The target was SdhE, an FAD assembly factor from Liberibacter.

Target sequence: MKKNMNLQCRKIVYRCWRRGTREMDLILGSFVDHFILELSSVELTMLESIIEEDDSNLFKWFTGMEKPPEYLRTPIFKKIYDYYSNNLDRKNMLGSLQ

The binder was a nanobody (VHH) of 119 residues. Both chains are numbered sequentially, without an antibody numbering scheme.

Starting binder sequence: QVQLQESGGGLVQAGGSLRLSCAASERISSLAFIGWYRQAPGKEREFVATIASSGDKLYADSVKGRFTISRDNAKNTVYLQMNSLKPEDTAVYYCAAVLRRGGRIYHYWGQGTQVTVSS

This is the structural model for those sequences.
Amino acid sequence: MKKNMNLQCRKIVYRCWRRGTREMDLILGSFVDHFILELSSVELTMLESIIEEDDSNLFKWFTGMEKPPEYLRTPIFKKIYDYYSNNLDRKNMLGSLQ
Amino acid sequence: QVQLQESGGGLVQAGGSLRLSCAASERISSLAFIGWYRQAPGKEREFVATIASSGDKLYADSVKGRFTISRDNAKNTVYLQMNSLKPEDTAVYYCAAVLRRGGRIYHYWGQGTQVTVSS
């Protein structure tokens, strides 16, 4: 992508690809690579609060193993969840691990 | 520590309006978010609306066009104007705030105010 991102967006993308597990890299990183330029200011700020959470908790929440805490039950969290569930092909993830 | 106090709840006929207020003990311009959630009987608490420090707003789809969030930084107060109320809007409404300080995220809740919409 050749469009310039502002500093906030660049920091968010960097942090999403620098998680403690490969699976969290793929969940958050793939989402921001696809959506970062479409997010509103409020969505970006909410995303920043999501990426501050522990990776083990985020993984459980985004894979549906546990429900997220009530304060994270927001439209941006749902957008990430839906992207992972519906648009990230599990075959692509498994293929890239091969 | 952020303290949040809701007011303005009550009983209203369907189609009516109410205005909720949330007074904060800290400057609301320094909070990452301040806004509203609600919990109907037997249901999980759900997001309603929030206003970010930037002034940008976000609404749940179920309330778009009917509810308006706003703030008054001088009074340290956020408002939820609720129009065209429906019985399904009946819930306890909670003010909620997010503070980012020292690399940590803190979440605060008010005690809630009851909104009852009669058919």
């Amino acid at each position: 992508m050749k469009k310039n991102m502002n500093l906030q967006c660049r920091k968010i993308v960097y942090r999403c690809w620098r998680r403690g597990t490969r699976e969290m890299d793929l969940i958050l990183g793939s989402f921001v690579d696809h959506f970062i330029l479409e997010l509103s200011s409020v969505e970006l700020t909410m995303l920043e609060s999501i990426i501050e959470e522990d990776d083990s908790n985020l993984f459980k929440w985004f894979t549906g193993m546990e429900k997220p805490p009530e304060y994270l039950r927001t439209p941006i969290f749902k957008k990430i969840y839906d992207y992972y569930s519906n648009n990230l092909d599990r075959k692509n993830m498994l293929g890239s691990l091969q | 520590q952020v303290q949040l106090q809701e007011s303005g709840g009550g009983l209203v006929q369907a189609g009516g309006s109410l205005r909720l207020s949330c007074a904060a003990s800290e400057r609301i311009s320094s909070l990452a978010f301040i806004g509203w959630y609600r919990q109907a009987p037997g249901k999980e608490r759900e997001f309603v609306a929030t206003i970010a420090s930037s002034g940008d707003k976000l609404y749940a789809d179920s309330v778009k066009g009917r509810f308006t969030i706003s703030r008054d930084n001088a009074k340290n107060t956020v408002y939820l104007q609720m129009n065209s109320l429906k019985p399904e809007d009946t819930a306890v409404y909670y003010c909620a705030a997010v503070l980012r300080r020292g690399g940590r995220i803190y979440h605060y809740w008010g005690q809630g105010t009851q909104v009852t919409v009669s058919s």

The site on SdhE was mostly helical, running from S40 to E52 and taking in a second patch from K67 to P75. It mixed nonpolar surface at V42, M46, Y71 and P75 with serines and charged side chains. All structures and binding effects below were computed, and none was measured.

## Round 1: S54D

For binding to the target, S54D was predicted to be strongly beneficial. In CDR2, the original serine hydrogen-bonded to target S41, and the aspartate kept that bond. Binder D56 gained a hydrogen bond to the backbone of target V42, and binder H107 gained one to target Y71, while binder F33 lost contact with target T45. A charged carboxylate may have been a better partner for the S41 hydroxyl and helped seat the loop. This variant became the running best.

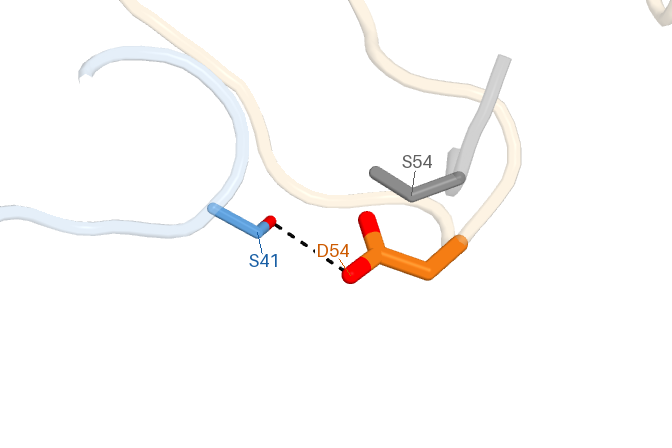
S54D beside target S41, with the old side chain in gray, the new one in orange and the target in blue. Only one of the repeated predictions is pictured each time, with dashes for its possible hydrogen bonds; the text counts only contacts that most of the models share.

## Round 2: A52Y/D56S

With A52Y/D56S, the predicted affinity fell sharply. In the running best, binder A52 rested against target V42, and binder D56 hydrogen-bonded along target S40, S41 and V42. The variant could not be placed reliably on the target. Tyrosine may have crowded CDR2, or serine may have failed to replace the aspartate's bonds, but the effects were not separated. Neither mutation was kept.

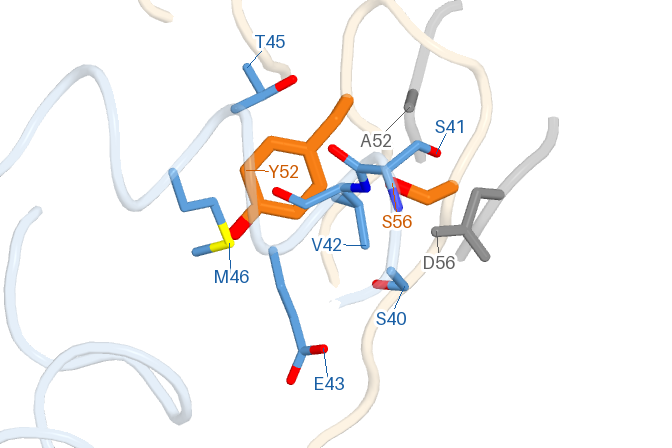
A52Y/D56S laid onto the earlier design's pose, near target S40, S41, V42, E43, T45 and M46.

## Round 3: A52Q

When the binder took on A52Q, the modelled result was a large loss of binding. Alanine had offered only a methyl group to target V42, and with glutamine no dependable binding arrangement emerged. The likely inference was that this spot had little room for a long side chain. A52 stayed.

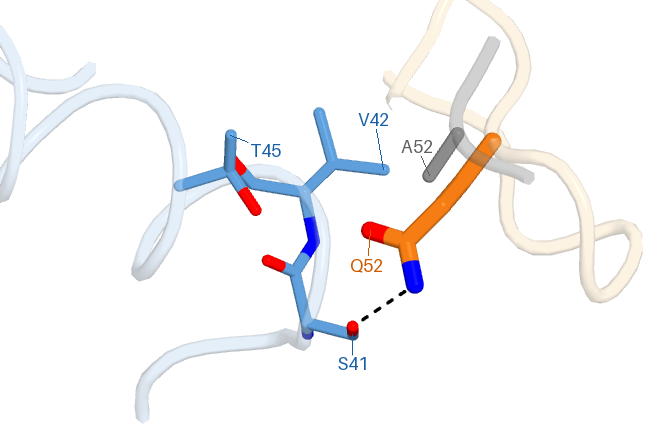
A52Q with target S41, V42 and T45.

## Round 4: D54T

Introducing D54T greatly lowered predicted binding. Where aspartate had hydrogen-bonded to target S41, threonine only grazed it. Binder D56 also lost its bonds to the backbone of target S41 and V42, although binder F33 regained target T45. The neutral, branched threonine appeared to unsettle its neighbor as well as giving up its own bond. D54 was retained.

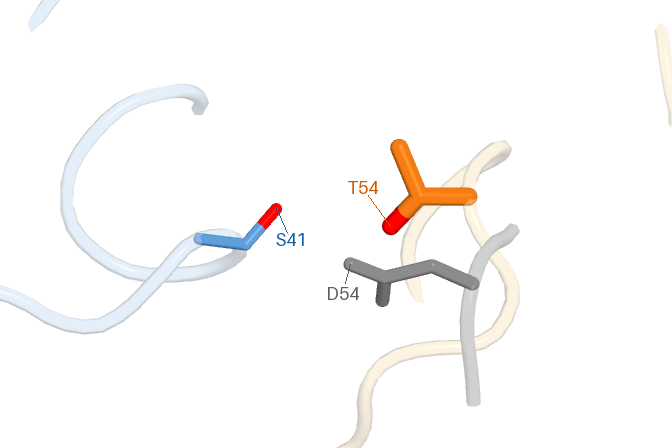
D54T next to target S41.

## Round 5: R100Y/I105P

R100Y/I105P was flagged as a predicted affinity gain. In CDR3, R100 had formed salt bridges with target E48 and E52, whereas tyrosine hydrogen-bonded to the backbone of target S49. Proline kept the isoleucine's contact with target E52 and also met S49. Binder F33, T50 and L58 picked up target T45, M46 and E43 respectively, while binder H107 lost its hydrogen bond to target Y71.

A stiffer, closer-fitting loop may have outweighed the lost salt bridges, though neither mutation could be credited alone. Both entered the running best.

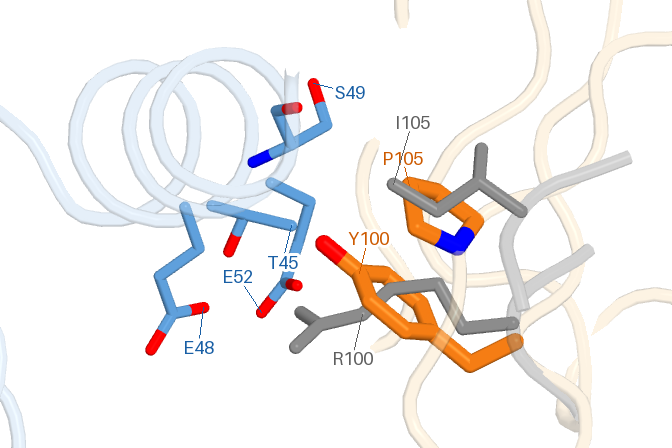
R100Y/I105P with target T45, E48, S49 and E52.

## Round 6: D56E

Variant D56E, assessed against the target, showed a loss in computed affinity. Aspartate had hydrogen-bonded to the backbone of both S41 and V42 on the target. Glutamate still bonded to S41 and touched V42, but the bond to the V42 backbone was gone, as was the contact of binder L58 with target E43. Since the charge was unchanged, the extra methylene probably put the carboxylate out of register. D56 stayed.

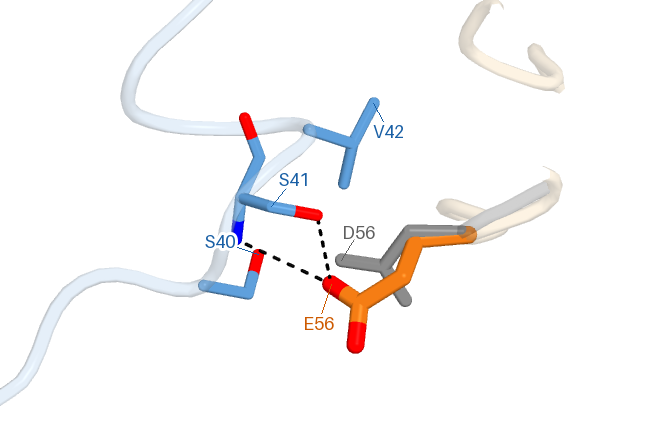
D56E alongside target S40, S41 and V42.

## Round 7: H107W

For binding to the target, H107W was predicted to be harmful. Both the histidine and the tryptophan at this CDR3 position lay against target Y71. Binder D56 gained a hydrogen bond to target S40, but W109 in the binder's framework lost contact with target E70. The larger ring found no new partner and may have disturbed its surroundings in this version of the loop. The mutation was dropped.

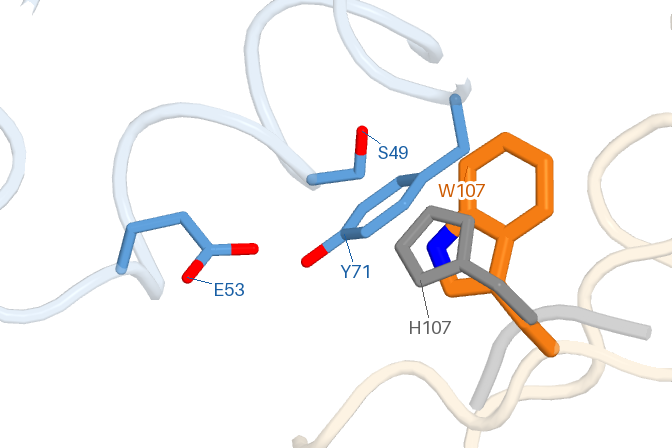
H107W with target S49, E53 and Y71.

## Round 8: L58S

With L58S, the modelled affinity dropped steeply. This CDR2 leucine had spanned target V42, E43 and P75, whereas serine reached only V42. Binder F33 and A52 lost their respective contacts with target T45 and V42, and binder Y100 lost its bond to target S49. A small polar side chain presumably left the nonpolar patch poorly covered. L58 was retained.

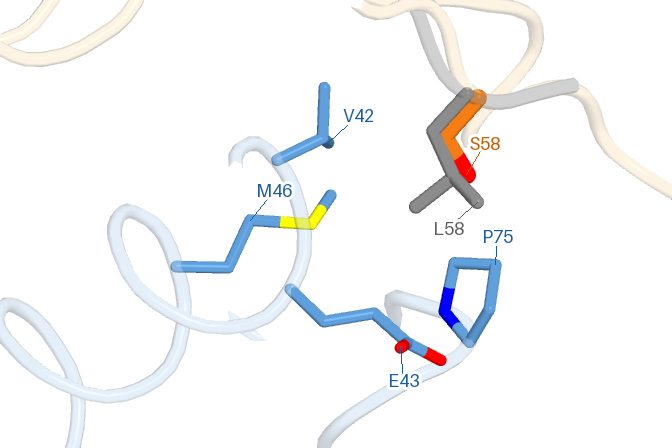
L58S facing target V42, E43, M46 and P75.

## Round 9: P105L

Giving the binder P105L resulted in a large predicted loss of binding. Proline had sat against target S49 and E52, while leucine shifted to E52 and E53. The contacts that binder F33, T50 and L58 had gained in round 5 disappeared, although L58 now touched target M46. Leucine offered no hydrogen bonds to this acidic surface and lacked proline's rigidity, either of which may have mattered. The running best was unchanged.

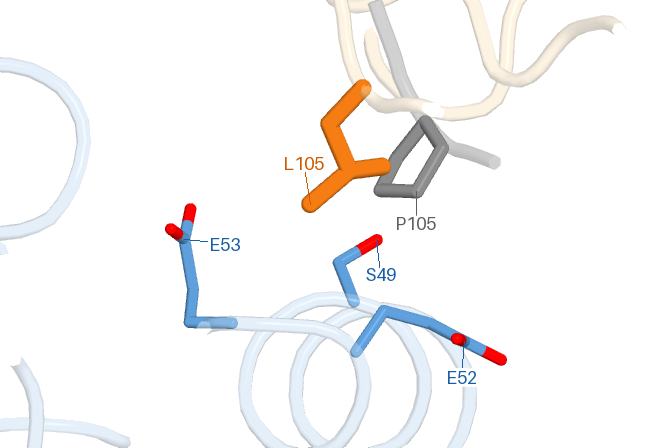
P105L near target S49, E52 and E53.

## Round 10: F33L

Introducing F33L raised predicted binding. In CDR1, leucine touched target T45 and M46, just as phenylalanine had. Around it, binder F47 and L58 gained contact with target M46 while binder T50 lost it. Binder F47 also left target T74, and binder A52 eased away from target V42. The smaller hydrophobic side chain may have let its neighbors close around the methionine. F33L joined the running best.

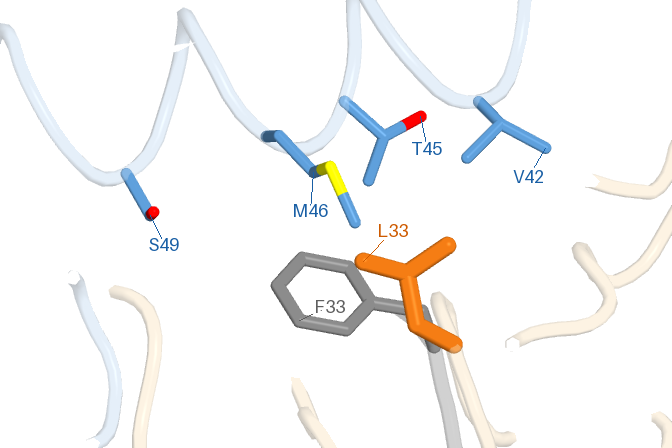
F33L with target V42, T45, M46 and S49.

## Round 11: A52M

A52M was flagged as a large predicted affinity loss. Alanine had only brushed target V42, while methionine pressed against both S41 and V42. However, binder D54 lost its hydrogen bond to target S41, and binder D56 lost its bonds to the target backbone. Added bulk seemed to pry CDR2 off its polar contacts, a reading consistent with the glutamine and tyrosine variants. A52 stayed.

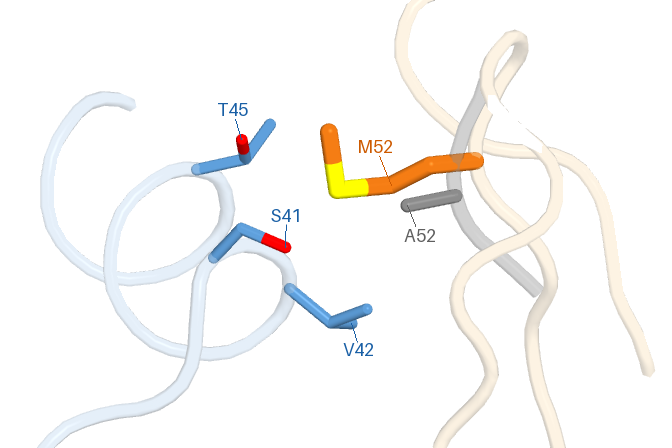
A52M beside target S41, V42 and T45.

## Round 12: L33F/H107R

Variant L33F/H107R showed a large loss in computed affinity. Binder L33 had touched target T45 and M46, and binder H107 had touched target Y71, but the variant's placement was too uncertain to read new contacts. L33F undid the favorable change of round 10, and a flexible, charged arginine may have suited Y71 less than a ring did. Their shares of the loss remained unresolved, and neither was kept.

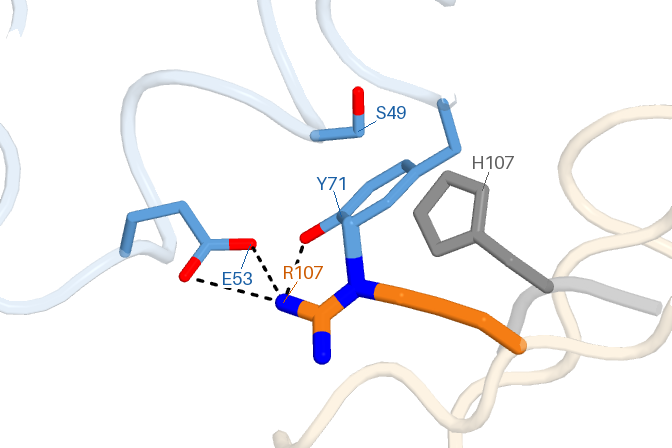
H107R with target S49, E53 and Y71.

## Round 13: P105H

For binding to the target, P105H was predicted to be beneficial. Histidine kept the proline's contacts with target S49 and E52, extended to E48, and hydrogen-bonded to E52 through both side chain and backbone. Binder T50 gained contact with target V42, and binder D56 bonded to target S40. In exchange, binder Y37 and Y100 lost their bonds to the backbone of target Y71 and S49 respectively.

Proline has no backbone NH to donate, and leucine and isoleucine have no side-chain donor. Histidine has both, which plausibly suited the glutamate. It was carried into the running best.

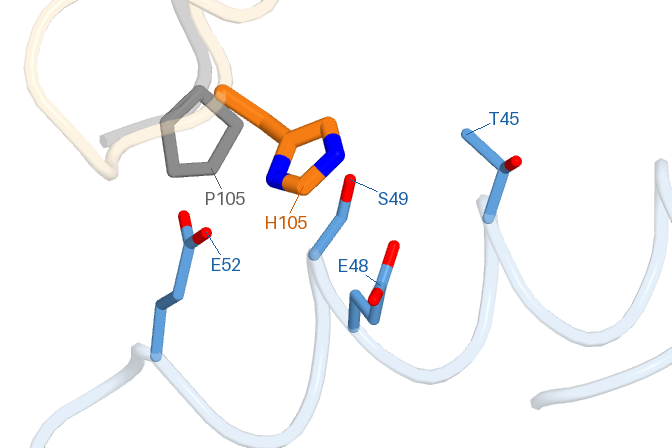
P105H among target T45, E48, S49 and E52.

## Round 14: T50F/R104K

With T50F/R104K, the predicted affinity stayed about where it was. In CDR2, phenylalanine kept the threonine's contact with target V42 and added M46, but binder F47 and L58 both lost that methionine. At CDR3 position 104, arginine and lysine alike only skimmed target E52. The new hydrophobic contact may simply have replaced existing ones. The pair was not carried forward.

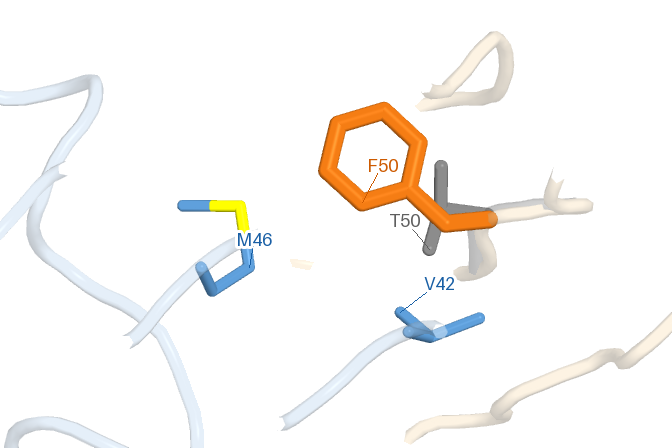
T50F next to target V42 and M46.

## Round 15: L58D

When the binder took on L58D, the computed result was a severe loss of binding. Leucine had covered target V42, M46 and P75, and the aspartate variant gave no trustworthy complex. Burying a charge against nonpolar groups is generally costly. Together with L58S, this suggested that the position needed a hydrophobic side chain, and L58 remained.

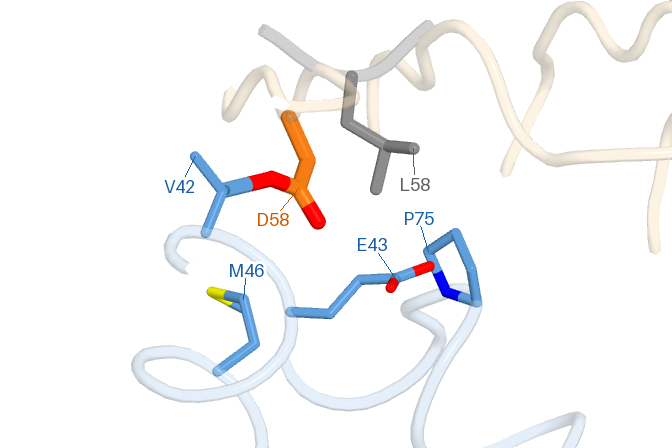
L58D with target V42, E43, M46 and P75.

## Round 16: V98S/H107W

Introducing V98S/H107W left predicted binding essentially intact. In CDR3, V98 had lightly touched target S49, and serine made no lasting contact. Tryptophan preserved the histidine's hydrogen bond to target S49 and contact with Y71, and also leaned on S49. Binder Y37 engaged target Y71 and binder F47 regained target T74, while binder T50 lost target V42.

H107W alone had ranked worse in round 7. Either V98S or the intervening mutations could have made the difference, and the contacts did not settle which. The running best stood.

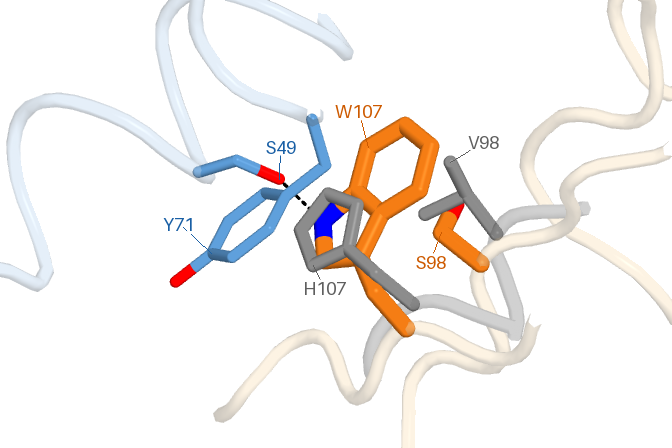
V98S/H107W near target S49 and Y71.

## Final design

The best-ranked variant was that of round 13, which differed from the start by F33L/S54D/R100Y/I105H. It was predicted to bind far better than the starting design, with a confidently modelled interface.

Final binder sequence: QVQLQESGGGLVQAGGSLRLSCAASERISSLALIGWYRQAPGKEREFVATIASDGDKLYADSVKGRFTISRDNAKNTVYLQMNSLKPEDTAVYYCAAVLYRGGRHYHYWGQGTQVTVSS

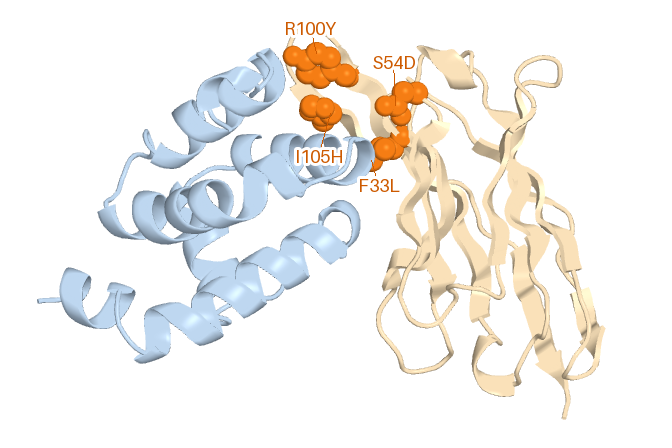
The final complex, with the target in pale blue, the binder in pale orange and the side chains that differ from the start as orange spheres.

## What the target wanted from a binder

Along target S40 to V42, the predictions favored aspartates at binder positions 54 and 56, with a small alanine at 52 apparently leaving them room to hydrogen-bond. Over target V42, M46 and P75, they favored hydrophobic cover from binder L33, F47 and L58. At target E52, the preferred partner was a hydrogen-bond donor, binder H105, while binder H107 linked target S49 and Y71.

The binder's framework also contributed, though it was never varied: E44 formed salt bridges with target K67 and R73, R45 paired with target E70, and W109 lay against target E70 and Y71. Binder Y100 was never tested alone and had lost its hydrogen bond by the end, so its value remained uncertain.

On the binder, the predictions argued against bulk at 52, threonine at 54, the longer glutamate at 56, small polar or acidic residues at 58, and leucine at 105. No variant with a larger residue at 107 improved predicted binding.